Target, the bacterial cell cycle response regulator DivK: MKKILVAEDDELNRMVIKEMLALIVPNVNIEIVDNGLEAYLKLKENSYDLILTDIDMPKLDGRELLKKVKGELHLNIPIICVTAFAVTGDKERLLLEGFDDYLSKPIDMNKLGEVIRKFLGENID

Starting binder, a nanobody (VHH): QVQLVESGGGLVQAGGSLRLSCAASGANFSNFIMTWFRQAPGKEREFVAAVGFSAGSTTYLPSVKGRFTISRDNAKNTVYLQMSSLKPEDTAVYYCGGLDFGASSSGGYYEYWGQGTQVTVSS

Folding the sequences together gives this model.
């Protein structure tokens, strides 16, 4: 069973992401935490197939989380940043930093589905 | 046409309880996230609680967690906010909201709002 870790600090946005994922991938295990530190601790204890993370979070932000996933834990898990900002150049910069892809806020359910299928495969539902 | 109608507001003493209701009509609400927001005079609208369409899916503003409980009855198309241990700072107009995930062709969601119900907590 595939497992997705979501780090999102906004109460309503956590609910929105959870419910979108329930519609798109009802057979995937979804675990949601409210900050980057809890995400990091989960990754130390558990295996995941995809990470969706905000950039701006309390305790440990999304860039710090990226560094821990790739540089400290040496995990090969795709890590997707969720960002409120998508001006020209931001995509290239985020990818150069080591994120595997990005999603713009407000999250589009079709785009979320595309990203999930890209990294988890077409047979995920 | 989607309609959300709040009721149950009123004047209550600090420490007391109220139950707000939101009657929903005009759509299939099975794929809605239902919400309560509030707005005190001179302040921005503030998220209070949400209940999703997946089982057991709720979230709360930290300052009301443990005091407020959101629930939904899909058979009646009704959302409730049980408020207890009320404080003067809970005084506001409370708005029921709905995020419709099932109707969007663009992959987003539509937002719907009620007219609000006044809650006044006196000391």
């Amino acid at each position: 069973m595939k497992k997705i870790l979501v780090a999102e600090d906004d109460e309503l946005n956590r609910m929105v992401i959870k419910e979108m994922l329930a519609l798109i991938v009802p057979n995937v295990n979804i675990e949601i935490v409210d900050n980057g530190l809890e995400a990091y601790l989960k990754l130390k204890e558990n295996s995941y197939d995809l990470i969706l993370t905000d950039i701006d979070m309390p305790k440990l932000d999304g860039r710090e989380l990226l560094k821990k996933v790739k540089g400290e834990l040496h995990l090969n898990i795709p890590i997707i940043c969720v960002t409120a900002f998508a001006v020209t150049g931001d995509k290239e910069r985020l990818l150069l930093e080591g994120f595997d892809d990005y999603l713009s806020k407000p999250i589009d359910m079709n785009k979320l589905g595309e990203v999930i299928r890209k990294f988890l495969g077409e047979n995920i539902d | 046409q989607v309609q959300l109608v709040e009721s149950g507001g009123g004047l209550v003493q600090a420490g007391g309880s109220l139950r707000l209701s939101c009657a929903a009509s005009g759509a299939n609400f099975s794929n809605f996230i239902m919400t309560w927001f509030r707005q005190a005079p001179g302040k921005e609208r503030e998220f209070v609680a949400a209940v999703g369409f997946s089982a057991g899916s709720t979230t709360y503003l930290p300052s009301v967690k443990g005091r407020f409980t959101i629930s939904r009855d899909n058979a009646k198309n009704t959302v409730y906010l049980q408020m207890s241990s009320l404080k003067p700072e809970d005084t506001a107009v409370y708005y029921c909201g709905g995020l419709d995930f099932g109707a969007s062709s663009s992959g987003g969601y539509y937002e719907y709002w009620g007219q609000g119900t006044q809650v006044t907590v006196s000391s």

The site was a helical surface of DivK, where the hydrophobic L12, M15, V16, M20 and L23 lay among the acidic E11 and E19, together with a neighbouring stretch from P106 to N110. Numbering runs sequentially along each chain and follows no antibody scheme. All structures and binding changes were computed, and none was measured experimentally.

In the starting model, binder I33 rested against target M15, V16 and E19, while binder F53, S54 and S57 in CDR2 hydrogen-bonded to E19. Framework residues F37, F47, T59 and P62 covered the region around target E11 and L12. In CDR3, F101 and Y109 met target M20, and G107 formed a backbone hydrogen bond with target M109. This design served as the first lead.

## Candidate 1: V51I and S106G

The variant carrying V51I and S106G was predicted to bind about as well as the current lead. In CDR2, isoleucine grazed target M15 just as valine had. In CDR3, serine had brushed target D108 and N110, and glycine stayed marginally in touch with N110 alone. Both contacts were peripheral, which probably explains why an added methyl group and a lost hydroxymethyl group together mattered little. Neither replacement was kept.

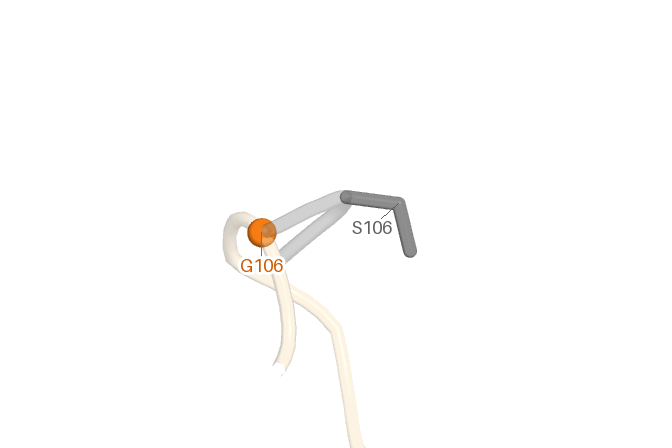
Binder S106G, with the old side chain in gray and the new in orange; target residues are blue in the close-ups, but none was near enough to draw here. Throughout, dashed lines are the polar contacts of just the one model drawn; the discussion ignores those that don't recur across predictions.

## Candidate 2: N31R

The N31R variant was predicted to bind more tightly than the current lead. Asparagine at this CDR1 position had made no consistent contact, whereas arginine reached target L23. Arginine carries its charge at the end of a long aliphatic stem, so it can plausibly cover an exposed leucine while keeping its tip in water. N31R was carried forward in the new lead.

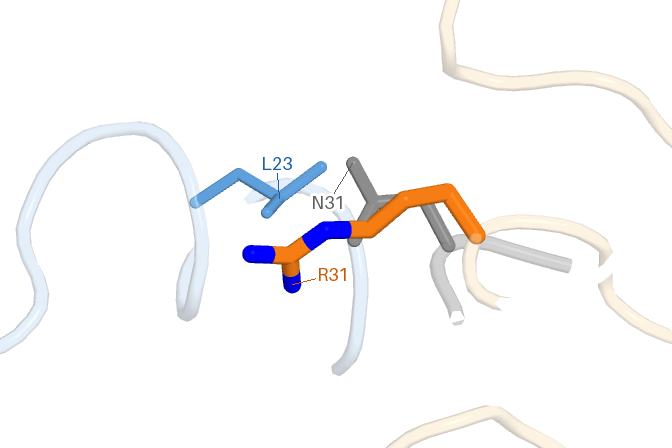
Binder N31R beside target L23.

## Candidate 3: Y110E

For Y110E, the prediction was essentially no change in binding. Neither tyrosine nor glutamate at this CDR3 position engaged the target consistently. Even exchanging an aromatic ring for a negative charge therefore seemed to go unfelt at the interface, and the replacement was not retained.

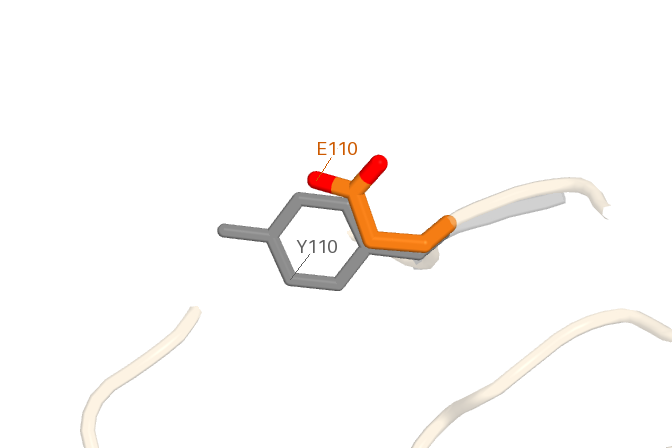
Binder Y110E, with no target residue near enough to draw.

## Candidate 4: V51P

V51P gave a far poorer predicted binder than the current lead. Valine had only skimmed target M15, yet with proline the complex could not be modelled reliably. Since isoleucine had been tolerated here, the likely cause was the backbone: proline lacks an amide hydrogen and restricts the chain, and could have distorted the strand leading into the CDR2 residues that held target E19. It was discarded.

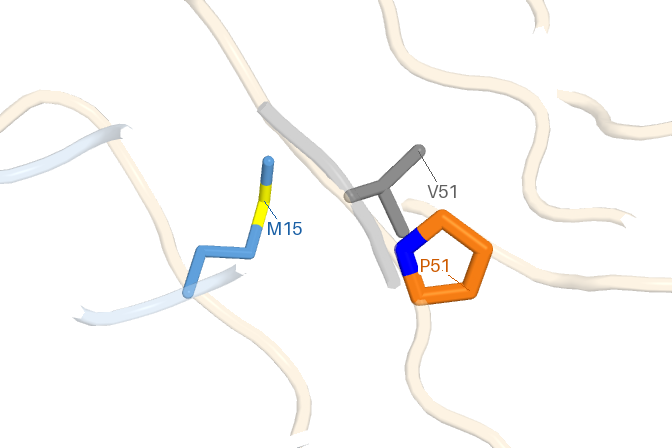
Binder V51P near target M15.

## Candidate 5: I33L

As a variant of the current lead, I33L was a weaker binder in the model. Leucine in CDR1 met the same target residues as isoleucine, M15, V16 and E19, but binder S54 lost its backbone and side-chain hydrogen bonds to E19. The two isomers branch at different carbons, so shape may have mattered at this central position, although the contacts did not establish the cause. I33 was kept.

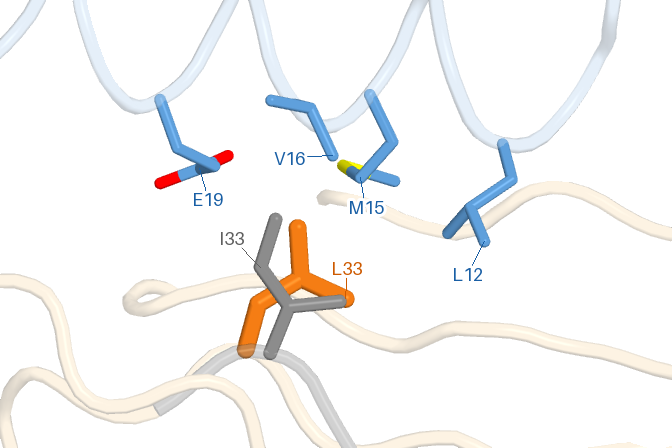
Binder I33L among target L12, M15, V16 and E19.

## Candidate 6: F53I and L99Q

With F53I and L99Q, the nanobody was expected to bind far less tightly than the current lead. Isoleucine preserved the backbone hydrogen bond to target E19 but lost the phenyl ring's packing against E19 and L23. In CDR3, leucine had lightly touched target L12 and V16, while glutamine pressed against L12, placing a polar amide by a hydrophobic side chain. Binder T59 also lost contact with target E11. Either replacement could have been responsible, and both were dropped.

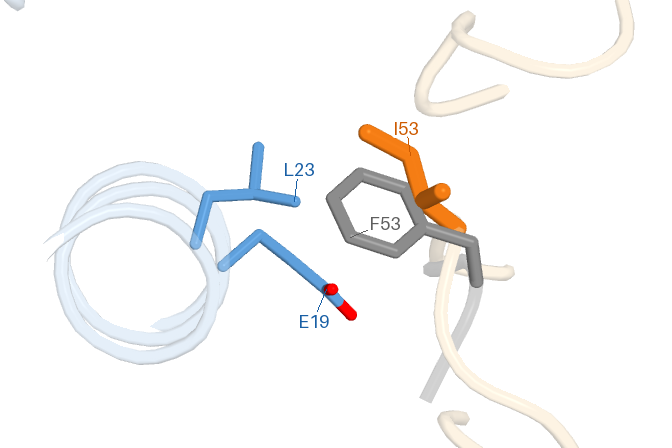
Binder F53I with target E19 and L23.

## Candidate 7: T35K and F53K

The prediction for T35K with F53K was much worse binding. Threonine in CDR1 had lain at the edge of contact with target L12, and phenylalanine had covered target E19 and L23. The double variant yielded no dependable binding geometry. A lysine near E19 might seem complementary, but one beside L12 could have forced a long, charged side chain into a hydrophobic region. Their effects could not be separated, and the lead was unchanged.

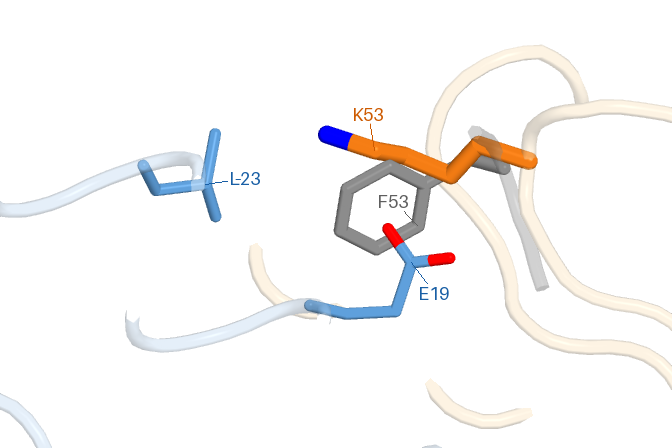
Binder F53K with target E19 and L23.

## Candidate 8: F53P and F101L

F53P combined with F101L was computed to be on par with the current lead. Proline still lay against target E19 but gave up L23 and the backbone hydrogen bond, and binder S54 lost its own backbone bond to E19. In CDR3, leucine kept the phenylalanine's contact with target M20 and traded V16 for E19.

The contacts did not explain why these losses cost so little. Proline may have suited the CDR2 turn, or leucine may have compensated. Neither ring was indispensable in this combination, but the pair was not adopted.

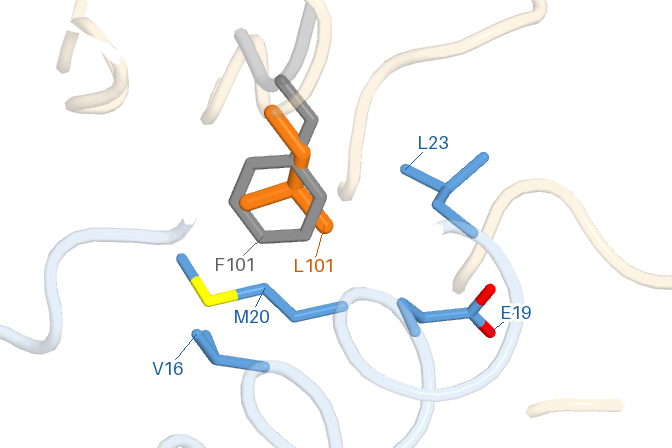
Binder F101L among target V16, E19, M20 and L23.

## Candidate 9: S104G

The S104G variant was modelled as an equally effective binder. Neither serine nor glycine at this CDR3 position made a lasting contact with the target. Binder P62 regained a contact with target E11 that had lapsed since the starting model, without evident benefit. The serine appeared to contribute little, and the lead stayed as it was.

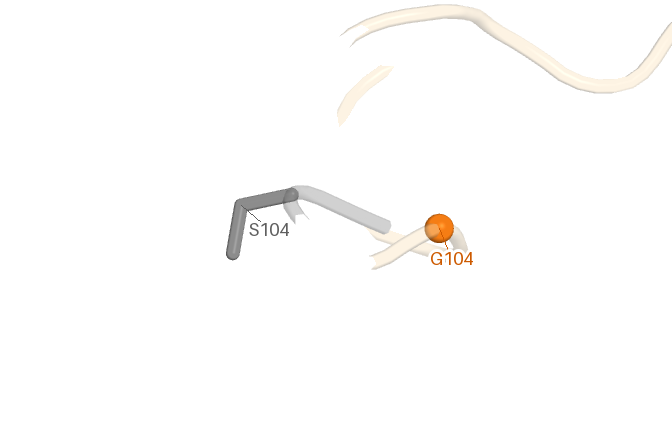
Binder S104G, with the old binder laid onto the new pose and no target residue near enough to draw.

## Candidate 10: F53Y

The F53Y variant was predicted to bind less tightly than the current lead. Tyrosine still covered target E19 and L23, but its backbone hydrogen bond to E19 disappeared, as did the bonds from binder S54. The added hydroxyl may have shifted CDR2. Lost backbone bonds were not a sufficient explanation, however, since the proline-containing candidate had also lost them without a predicted penalty. F53 was retained.

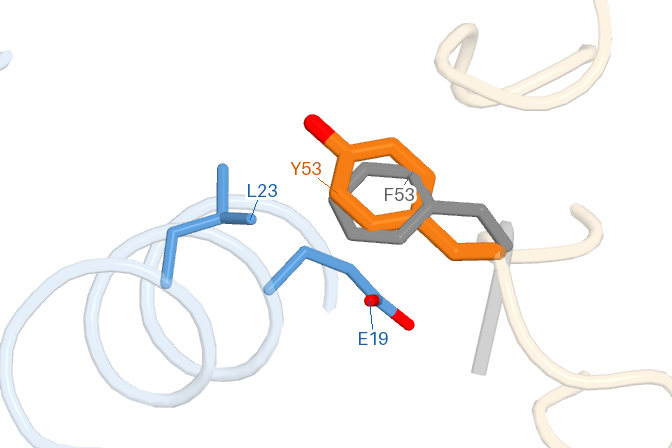
Binder F53Y with target E19 and L23.

## Candidate 11: I33Y and S54K

For I33Y with S54K, the computation pointed to much worse binding. No credible complex emerged, so the new residues could not be assigned contacts. Tyrosine may have been too large for the space that isoleucine filled against target M15, V16 and E19, while lysine removed the small hydroxyl that had bonded to E19. Neither could be blamed individually, and both were rejected.

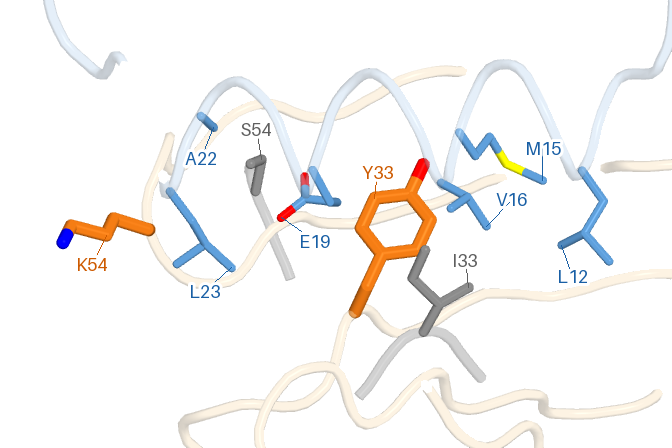
Binder I33Y and S54K with target L12, M15, V16, E19, A22 and L23.

## Candidate 12: F53N and Y109F

F53N with Y109F made a far poorer predicted binder than the current lead. Asparagine kept the backbone hydrogen bond to target E19 but no longer packed against E19 or L23. In CDR3, phenylalanine met target M20 as tyrosine had, and binder P62 picked up target E11. The lost nonpolar contact at position 53 was the more visible change, although a role for the tyrosine hydroxyl could not be excluded. The pair was set aside.

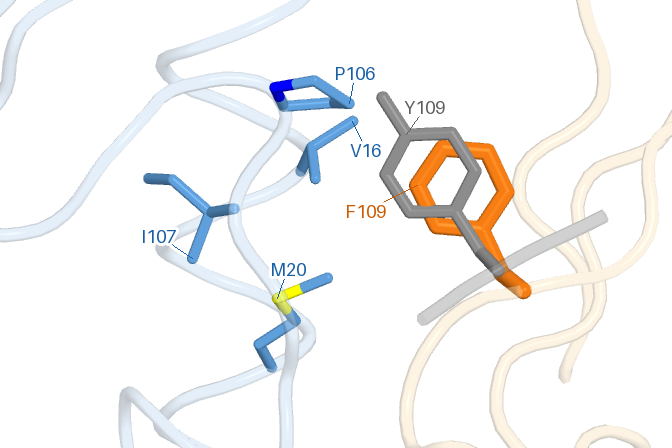
Binder Y109F with target V16, M20, P106 and I107.

## Candidate 13: A103S and G108L

The variant carrying A103S and G108L, both in CDR3, was predicted to be a stronger binder than the current lead. Position 103 had no persistent target contact as either alanine or serine. Binder G108 had only brushed target D108, whereas leucine settled against target P106 and D108. A proline ring offers a nonpolar surface well suited to leucine, making this the likelier source of the gain, though G108L was never tested alone. Both replacements entered the new lead.

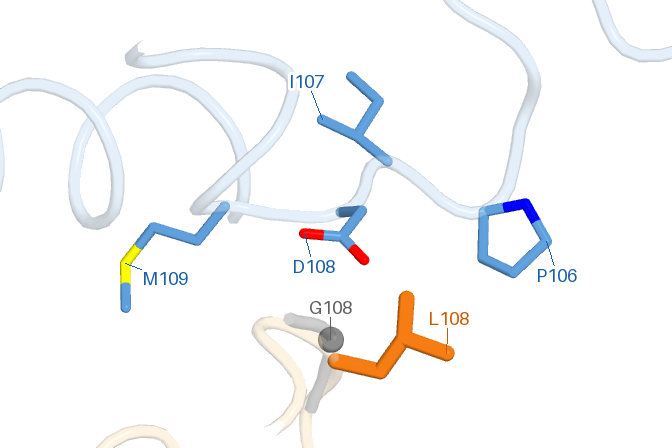
Binder G108L with target P106, I107, D108 and M109.

## Candidate 14: G52Y

The G52Y variant was expected to bind far less tightly than the current lead. Glycine in CDR2 had sat just within reach of target M15 and E19. Tyrosine lay against M15 and hydrogen-bonded to its backbone, but binder I33 and F53 both lost their packing with E19, and F53 lost its backbone bond as well. The bulky ring apparently wedged its neighbours away from the helix, costing more than it added. G52 was kept.

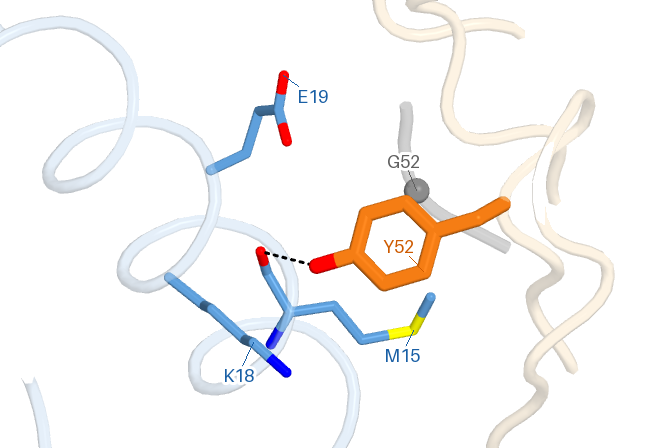
Binder G52Y with target M15, K18 and E19.

## Candidate 15: G56S

For G56S, no appreciable change in binding was predicted. Neither residue at this CDR2 position contacted the target consistently. Binder S54 nevertheless lost its hydrogen bonds to target E19, so these bonds appeared dispensable here, and their loss alone was unlikely to explain the setbacks with I33L and F53Y. The replacement was not taken forward.

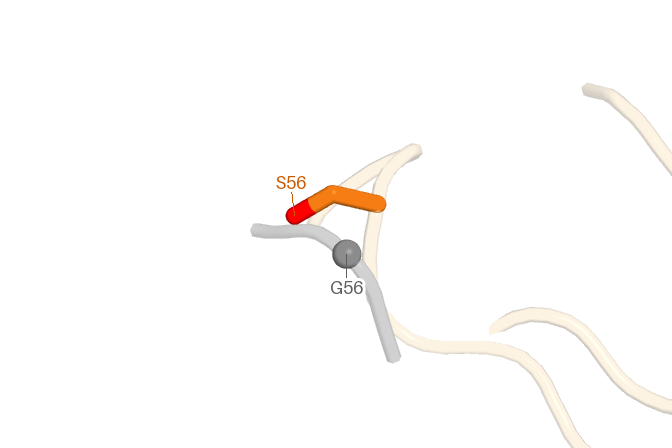
Binder G56S, with no target residue near enough to draw.

## The resulting design

The best design overall was candidate 13, which carried N31R, A103S and G108L. It was predicted to bind better than the starting nanobody, with moderate confidence in the modelled interface.

Final sequence: QVQLVESGGGLVQAGGSLRLSCAASGANFSRFIMTWFRQAPGKEREFVAAVGFSAGSTTYLPSVKGRFTISRDNAKNTVYLQMSSLKPEDTAVYYCGGLDFGSSSSGLYYEYWGQGTQVTVSS

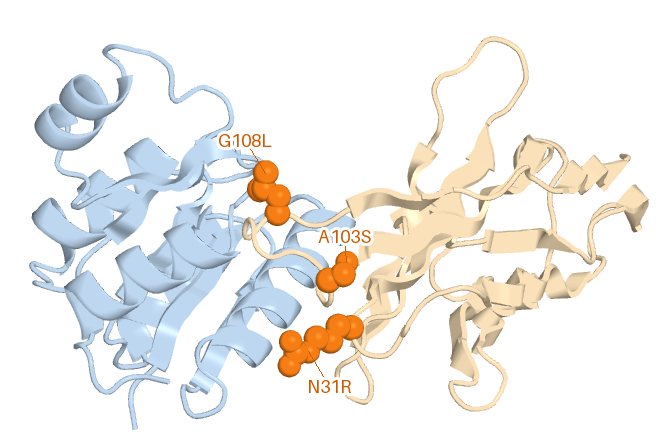
The whole final complex, with the target in pale blue, the binder in pale orange and the side chains that differ from the start as orange spheres.

## What the predictions favored

The predictions favored a largely hydrophobic cover over target L12, M15, V16 and M20, supplied by binder I33, L99, F101 and Y109 and by the framework residues F37, F47 and T59. Around target E19, they favored a compact CDR2, with glycine at 52, small hydrogen-bonding side chains at 54 and 57, and phenylalanine at 53 reaching target L23, although proline there was tolerated alongside F101L. The gains came with longer side chains at the rim: arginine at 31 against target L23 and, probably, leucine at 108 against target P106, next to the backbone bond between binder G107 and target M109.

The predictions disfavored proline at binder position 51, bulk at 52, and even the conservative I33L and F53Y. Pairs that introduced lysine, or put isoleucine or asparagine at 53, also fared badly, while replacements at the peripheral positions 56, 104, 106 and 110 offered nothing. Overall, the models favored preserving the close fit around target M15 and E19 and adding nonpolar contact at its edges.